# Side-chain swaps in an antibody against a CPCC domain

The surface our antibody covers is a patchwork of strands, loops and helical turns, with aromatic rings lying among charged side chains. It belongs to a cysteine-rich CPCC domain-containing protein from Bacillota. Every structure and binding effect here comes from computation rather than measurement.

Here is the target: MKYTCPCCGYRTLGEEPPRTYDICEICFWEDDGIQFSDPDCIGGANIPSLRQAQKNFIVFGACEERCIEFVRKPNEKDEKDPNWKRIDFQVLK

And here is the starting Fv: VH: QVQLVESGGGVVQPGRSLRLSCAASGNPGSPKEMHWVRQAPGKGLEWVAVIDQIKDKTYSVDSVKGRFTISRDNSKNTLFLQMNSLRAEDTAVYYCAKAHSGRGGSSSLPVWGQGTTVTVSS VL: QSVLTQPPSVSAAPGQKVTISCSGSSSNIGSYGVSWYQQLPGTAPKLLIDYNSYRPSGIPDRFSGSKSGTSTTLGITGLQTGDEADYYCGTYDSSGDRMVFGGGTKLTVL

The two are predicted to dock like this:
Amino acid sequence: MKYTCPCCGYRTLGEEPPRTYDICEICFWEDDGIQFSDPDCIGGANIPSLRQAQKNFIVFGACEERCIEFVRKPNEKDEKDPNWKRIDFQVLK
Amino acid sequence: QVQLVESGGGVVQPGRSLRLSCAASGNPGSPKEMHWVRQAPGKGLEWVAVIDQIKDKTYSVDSVKGRFTISRDNSKNTLFLQMNSLRAEDTAVYYCAKAHSGRGGSSSLPVWGQGTTVTVSS
Amino acid sequence: QSVLTQPPSVSAAPGQKVTISCSGSSSNIGSYGVSWYQQLPGTAPKLLIDYNSYRPSGIPDRFSGSKSGTSTTLGITGLQTGDEADYYCGTYDSSGDRMVFGGGTKLTVL
Repeated sequence: MKYTCPCCGYRTLGEEPPRTYDICEICFWEDDGIQFSDPDCIGGANIPSLRQAQKNFIVFGACEERCIEFVRKPNEKDEKDPNWKRIDFQVLK
Repeated sequence: QVQLVESGGGVVQPGRSLRLSCAASGNPGSPKEMHWVRQAPGKGLEWVAVIDQIKDKTYSVDSVKGRFTISRDNSKNTLFLQMNSLRAEDTAVYYCAKAHSGRGGSSSLPVWGQGTTVTVSS
Repeated sequence: QSVLTQPPSVSAAPGQKVTISCSGSSSNIGSYGVSWYQQLPGTAPKLLIDYNSYRPSGIPDRFSGSKSGTSTTLGITGLQTGDEADYYCGTYDSSGDRMVFGGGTKLTVL
């Protein structure tokens, strides 16, 4: 059973976030409850904030640039959560 | 659900060497920042060394500098501590532990192995 | 001598509350998040409190953390005999560019 990564939306985590400290194999985001609750928190388990990491994933496929060589691309066997949305997408303006 | 398993401990004479290993497993497998922490019998926790997987940088406590080297193999799933010129005061349980990747702001070790025992005696 | 100072021991009866202090400096507790660890006899340390007051998943809410200036406190309410353990504070220390721990506090539940 796999749970949704807050950063990339794929079901890669072995436990249900937040507060798992699992690391997503697709984007390399570490599930930190503080950064989950405050998506602009920098310097937790991850150097970038969750908001920035979501943008980074779109641009170069990882939560931060220095993680690019440790991630993998999603493939047809990966499940993206249809209910997951980026934080910036969730804020209607 | 990162799991850490240490091995390579044992009983050795002063001046000899040991190499400790820490195998990391679970999803996604490879933690970003790894530490060695030791605990002498009846004593507290003492930080020993860190390797930042992403920056490929290492630091160690002054008491082991020049004698201990922390490293990773090509698999990136195994951490090592090469301990040379061992002394009686190095006798301890050695834990590997996972930290958060923000080292300058990182202040916690959420995942620990069960430890491996090193005894240095003649 | 530990960079972070804890009392060597504390004790209290089952059901009571205890606090464990940890004192540091502006180069560590005063500037960085503090973590607390429980070490049950014969086991590895386990993270109880992350970043001053945050409880990881699975940690009961009777464990709490707080920080004021260069000092931090672990609080334990509703003491149980299973809480008898060694407790350590830890944080980053910029003066030594490394992680540091307190000397540990042995909790006895009587």

H: and L: mark the antibody's heavy and light chains, each numbered sequentially. Target residues have no prefix.

## Round 1: H:G105D and L:D50P

We begin with H:G105D in CDR-H3 and L:D50P in the light framework, and predicted binding is reduced. Neither this variant nor the start docks convincingly, so contacts cannot tell us why. We keep the start.

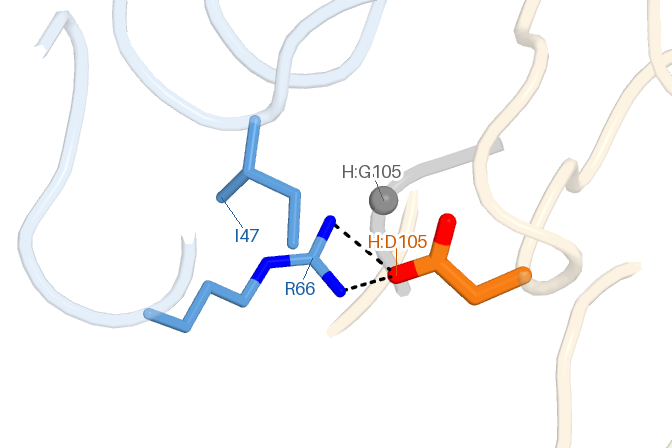
H:G105D with target I47 and R66, the old binder overlaid on the new pose (old side chain gray, new orange, target blue). The close-ups each come from a single predicted structure, whose polar contacts are dashed; a bond that most other predictions lack is treated as absent in the text.

## Round 2: H:S30L and H:S101R

Next come H:S30L in CDR-H1 and H:S101R in CDR-H3, and the design ranks far higher. We now have a credible pose, where H:L30 grazes F28 and H:R101 forms a hydrogen bond with A45. That bond joins two backbones, so it does not explain a preference for arginine, and neither swap can take sole credit. We carry both forward.

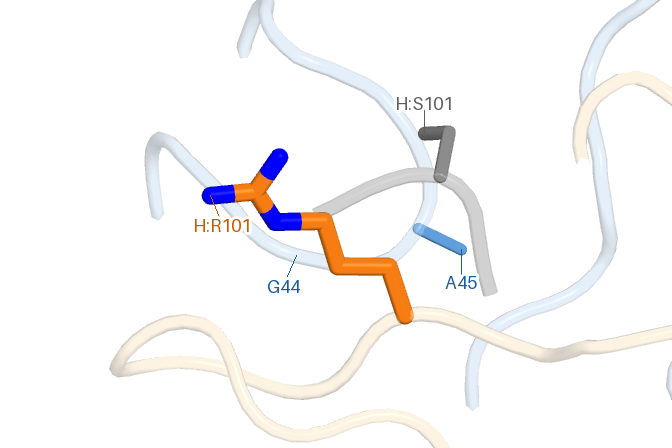
H:S101R with target G44 and A45, the old binder overlaid on the new pose.

## Round 3: H:P28T and H:Q53I

H:P28T in CDR-H1 and H:Q53I in CDR-H2 are together predicted to be beneficial. The threonine keeps proline's contacts with I23 and E25 but gives up F28, and the isoleucine meets F70 more lightly than glutamine does. Meanwhile, H:N27 gains a hydrogen bond to the T12 backbone. Perhaps removing proline lets CDR-H1 settle more comfortably. Both swaps stay.

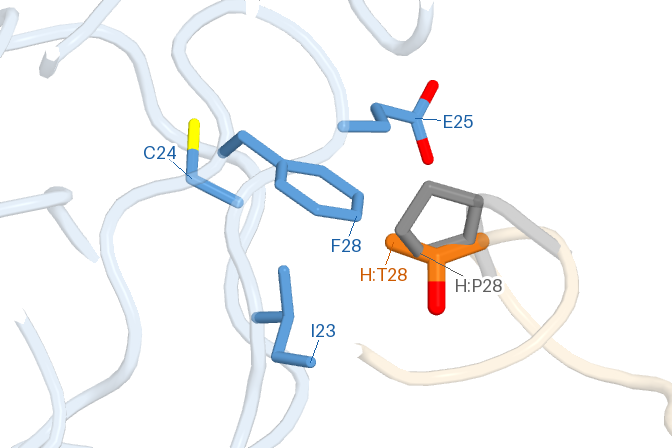
H:P28T with target I23, C24, E25 and F28.

## Round 4: H:P110L and L:P56I

With H:P110L in CDR-H3 and L:P56I in CDR-L2, the modelled interaction gets much weaker. In the best design so far, both prolines rest against Y21; the variant has no reliable placement. Proline rings sit well on aromatic faces and stiffen loops, and either property could matter. We keep the prolines.

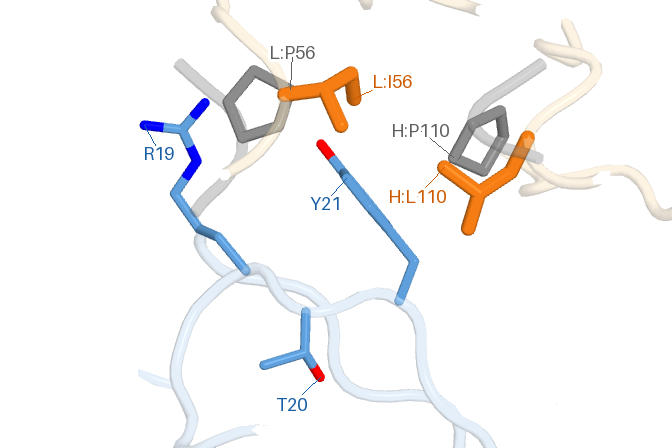
H:P110L and L:P56I with target R19, T20 and Y21.

## Round 5: H:N27F, H:K32R and H:H100R

Now take H:N27F and H:K32R in CDR-H1, with H:H100R in CDR-H3. Predicted binding is sharply reduced, and the pose becomes uncertain.

Consider what the original residues do. H:N27 hydrogen-bonds to the T12 backbone. H:K32 lies against F28 and bonds to N46 and the A45 backbone. H:H100 fits among Y21, E30 and D32, with a hydrogen bond to E30. The larger replacements may not fit this polar network, and we drop them.

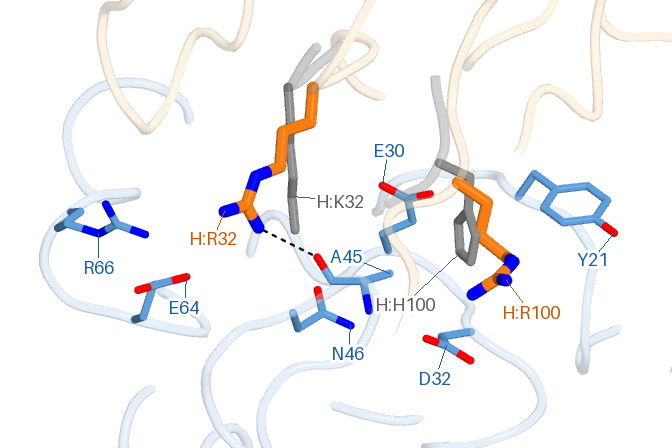
H:K32R and H:H100R with target residues including Y21, E30, D32, A45 and N46.

## Round 6: H:K32Q and H:H100I

At two of the same positions, H:K32Q and H:H100I are predicted to destabilize the complex severely. No dependable pose emerges. Glutamine lacks lysine's charge, and isoleucine has neither histidine's ring nor a side chain able to hydrogen-bond to E30. Any of those losses could contribute, and neither swap stays.

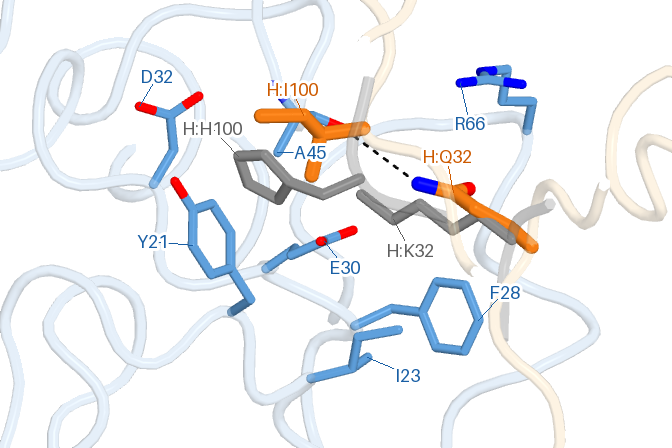
H:H100I and H:K32Q with target residues including Y21, F28, E30, D32 and A45.

## Round 7: L:Y51I, L:Y54R and L:P56A

Turning to CDR-L2, the combination of L:Y51I, L:Y54R and L:P56A ranks far lower. The original side chains lean on I34, R19 and Y21, respectively, whereas the variant cannot be placed with confidence. Removing three rings may cost contact surface, and the new arginine could repel R19. We leave the loop as it is.

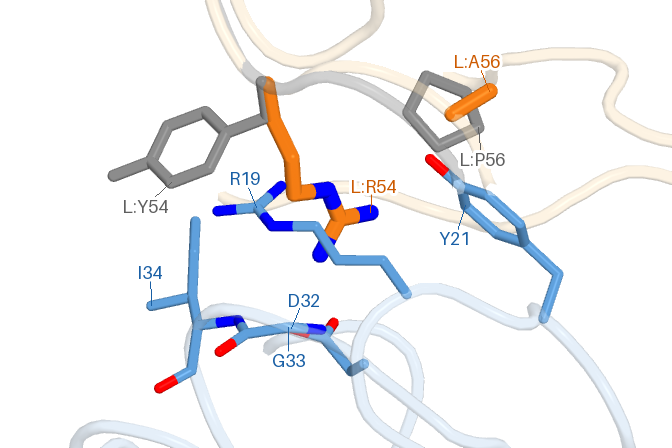
L:Y54R and L:P56A overlaid on the earlier pose, with target R19, Y21, D32, G33 and I34.

## Round 8: H:P31Y, H:G102T and L:D50I

H:P31Y in CDR-H1, H:G102T in CDR-H3 and L:D50I are jointly predicted to be strongly deleterious. The heavy positions remain peripheral: the tyrosine skims F28 as well as I23, and the threonine, like glycine, just reaches G43.

L:D50, however, lies against Y21 and hydrogen-bonds to it, while isoleucine makes no lasting target contact. That is a plausible cause, though contacts with R19, T20 and I23 also disappear elsewhere. We discard all three.

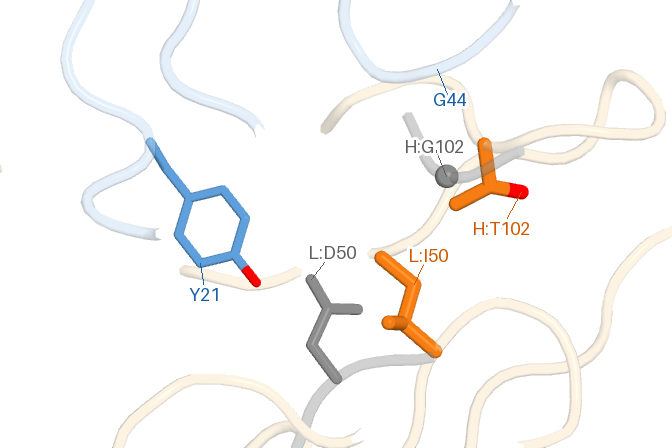
H:G102T and L:D50I with target Y21 and G44.

## Round 9: H:K55E, H:H100F and L:Y54W

With H:K55E in CDR-H2, H:H100F and L:Y54W, predicted binding is improved. H:K55 only brushes the like-charged R66, whereas glutamate forms a salt bridge with it. H:F100 gives up histidine's hydrogen bond but keeps its neighbors Y21, E30 and D32, and adds A45. L:W54 retains R19 and spreads its larger ring onto G33 and I34.

Elsewhere, H:K32 gains a salt bridge with E30 and H:N27 a hydrogen bond to D22, while H:K98 leaves I23. Matched charges and broader packing probably help, but we cannot separate their shares. This becomes the best design so far.

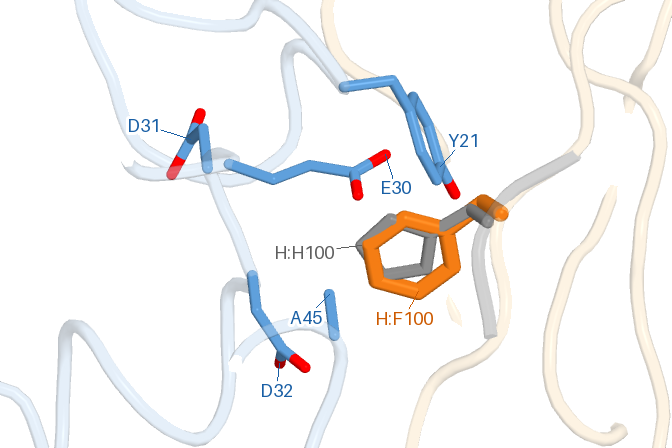
H:H100F with target Y21, E30, D31, D32 and A45.

## Round 10: H:T28W and L:R55E

Pair H:T28W with L:R55E in CDR-L2, and the modelled interaction gets weaker. Threonine's packing against I23 and E25 gives way to a bond from the tryptophan's backbone to E25. The light-chain glutamate, like the arginine, only grazes R19, so reversing the charge buys no salt bridge. Some contacts with T20 and Y21 also go, and we keep neither swap.

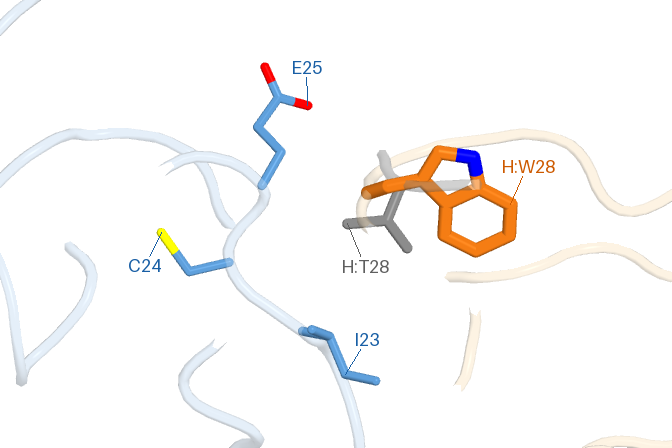
H:T28W with target I23, C24 and E25.

## Round 11: H:P31V and H:I54M

After H:P31V and the CDR-H2 swap H:I54M, predicted binding is essentially unchanged. Valine adds a faint touch on F28 to that on I23, and methionine adds C67 to isoleucine's F28, R66 and F70. Other CDR-H1 contacts appear, but hydrogen bonds to D22 are lost, so gains and losses may cancel. The round 9 design stands.

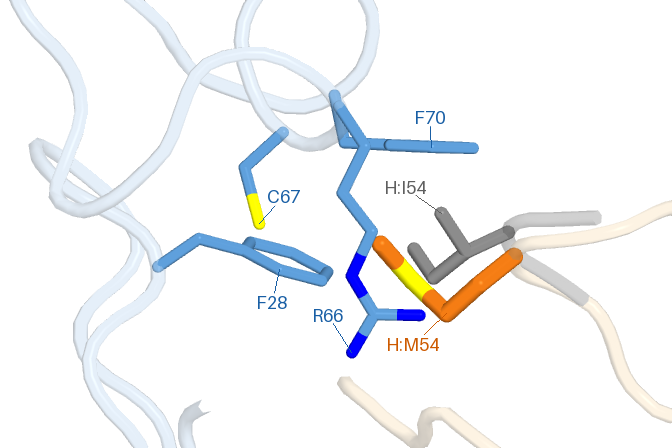
H:I54M with target F28, R66, C67 and F70.

## Round 12: H:N27R, L:D50L and L:S57E

The variant with H:N27R, L:D50L and L:S57E ranks far lower, and its docking is unresolved. All three original residues make hydrogen bonds: H:N27 to K2 and D22, L:D50 to Y21, and L:S57, tucked against T20 in CDR-L2, backbone to backbone with R19. Arginine may be unwelcome beside K2, and leucine cannot replace aspartate's bond. We set these swaps aside.

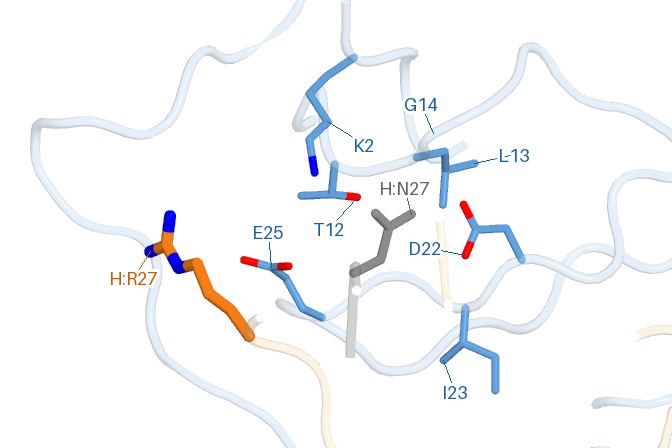
H:N27R overlaid on the earlier pose, with target residues including K2, T12 and D22.

## Round 13: H:I54V, H:F100R and L:P56M

Together, H:I54V, H:F100R and L:P56M are predicted to destabilize the complex greatly. The pose shifts. Valine meets C67 in place of F28, R66 and F70, and methionine scarcely reaches Y21. Arginine forms a salt bridge with D32 and contacts I34, but abandons Y21, E30 and A45. The new contacts apparently cannot repay the lost ones, so we keep none of these swaps.

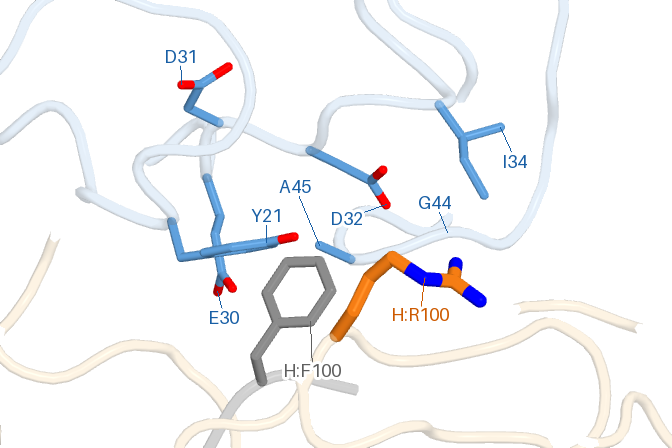
H:F100R with target residues including Y21, E30, D32, I34 and A45.

## Round 14: H:T28W and H:R103W

H:T28W returns alongside H:R103W in CDR-H3, and predicted binding is greatly reduced. Local contacts do not explain it. H:W28 keeps I23 and E25 and adds hydrogen bonds to D22 and the I23 backbone, while H:W103 meets C41 as arginine does. The cost may lie farther away, where H:Q1 loses D22, L:Y51 loses I34 and L:S57 loses T20. We drop both.

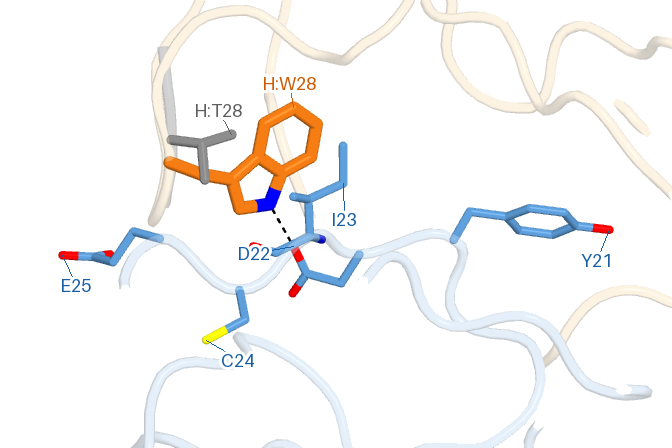
H:T28W with target Y21, D22, I23, C24 and E25.

## Round 15: L:D50K, L:R55W and L:S57W

With L:D50K, L:R55W and L:S57W, the modelled interaction gets far weaker, leaving no trustworthy pose. Unlike aspartate, lysine cannot accept a hydrogen bond from Y21. Two tryptophans may also crowd R19 and T20, where L:R55 makes only glancing contact and the small L:S57 sits close. None is carried forward.

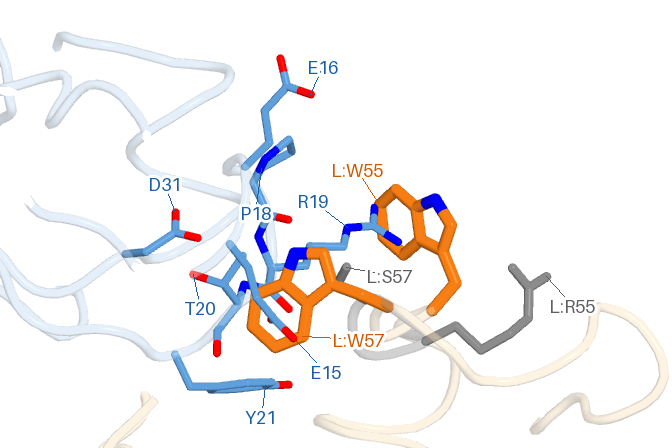
L:S57W and L:R55W overlaid on the earlier pose, with target residues including P18, R19, T20 and Y21.

## Round 16: H:I53F and H:P110Y

The pair H:I53F and H:P110Y is predicted to be deleterious. Phenylalanine still only skims F70, and tyrosine takes over proline's contact with Y21. Yet H:Q1 loses its hydrogen bonds to T20 and D22, and H:N27 its bond to D22, suggesting that the added bulk disturbs the fit. Both swaps are dropped.

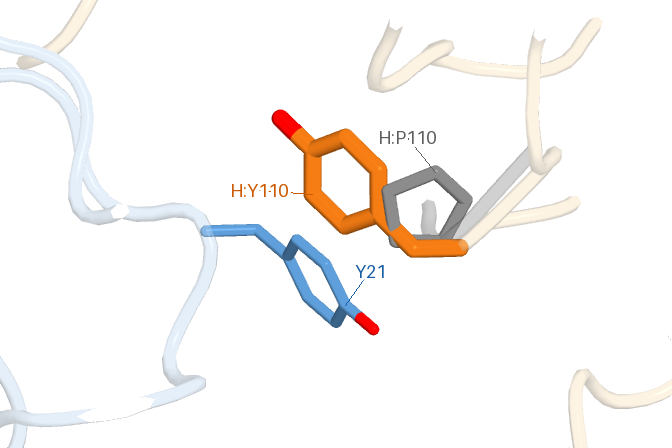
H:P110Y with target Y21.

## The design with H:P28T, H:S30L, H:Q53I, H:K55E, H:H100F, H:S101R and L:Y54W

The best design overall comes from round 9 and includes the swaps of rounds 2 and 3. It ranks far higher than the start, with a confidently predicted interface.

Its sequence is: VH: QVQLVESGGGVVQPGRSLRLSCAASGNTGLPKEMHWVRQAPGKGLEWVAVIDIIEDKTYSVDSVKGRFTISRDNSKNTLFLQMNSLRAEDTAVYYCAKAFRGRGGSSSLPVWGQGTTVTVSS VL: QSVLTQPPSVSAAPGQKVTISCSGSSSNIGSYGVSWYQQLPGTAPKLLIDYNSWRPSGIPDRFSGSKSGTSTTLGITGLQTGDEADYYCGTYDSSGDRMVFGGGTKLTVL

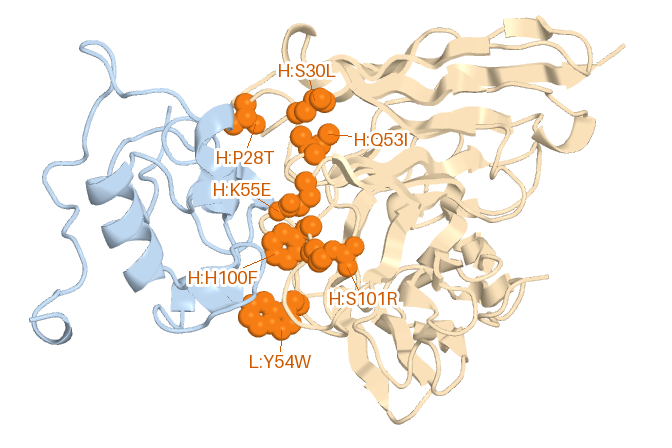
The whole complex, with the target pale blue, the binder pale orange and side chains that differ from the start as orange spheres.

So what does this target want? Because the swaps come in groups, preferences at single positions remain inferences. The predictions favor surrounding Y21 with an aromatic ring at H:F100, compact prolines at H:P110 and L:P56, the hydrophobic L:L47 and a hydrogen-bond acceptor at L:D50. They favor matched charges, with H:K32 and H:K98 facing E30 and H:E55 facing R66.

Around that center, they favor a hydrophobic residue such as H:I54 against F28 and F70, aromatics at L:Y51 and L:W54 over I34, and small polar residues at H:N27, H:T28 and L:S57. They argue against arginine in place of H:F100, against replacing the prolines or aspartate beside Y21, and against bulk that disturbs the hydrogen bonds from R19 to D22.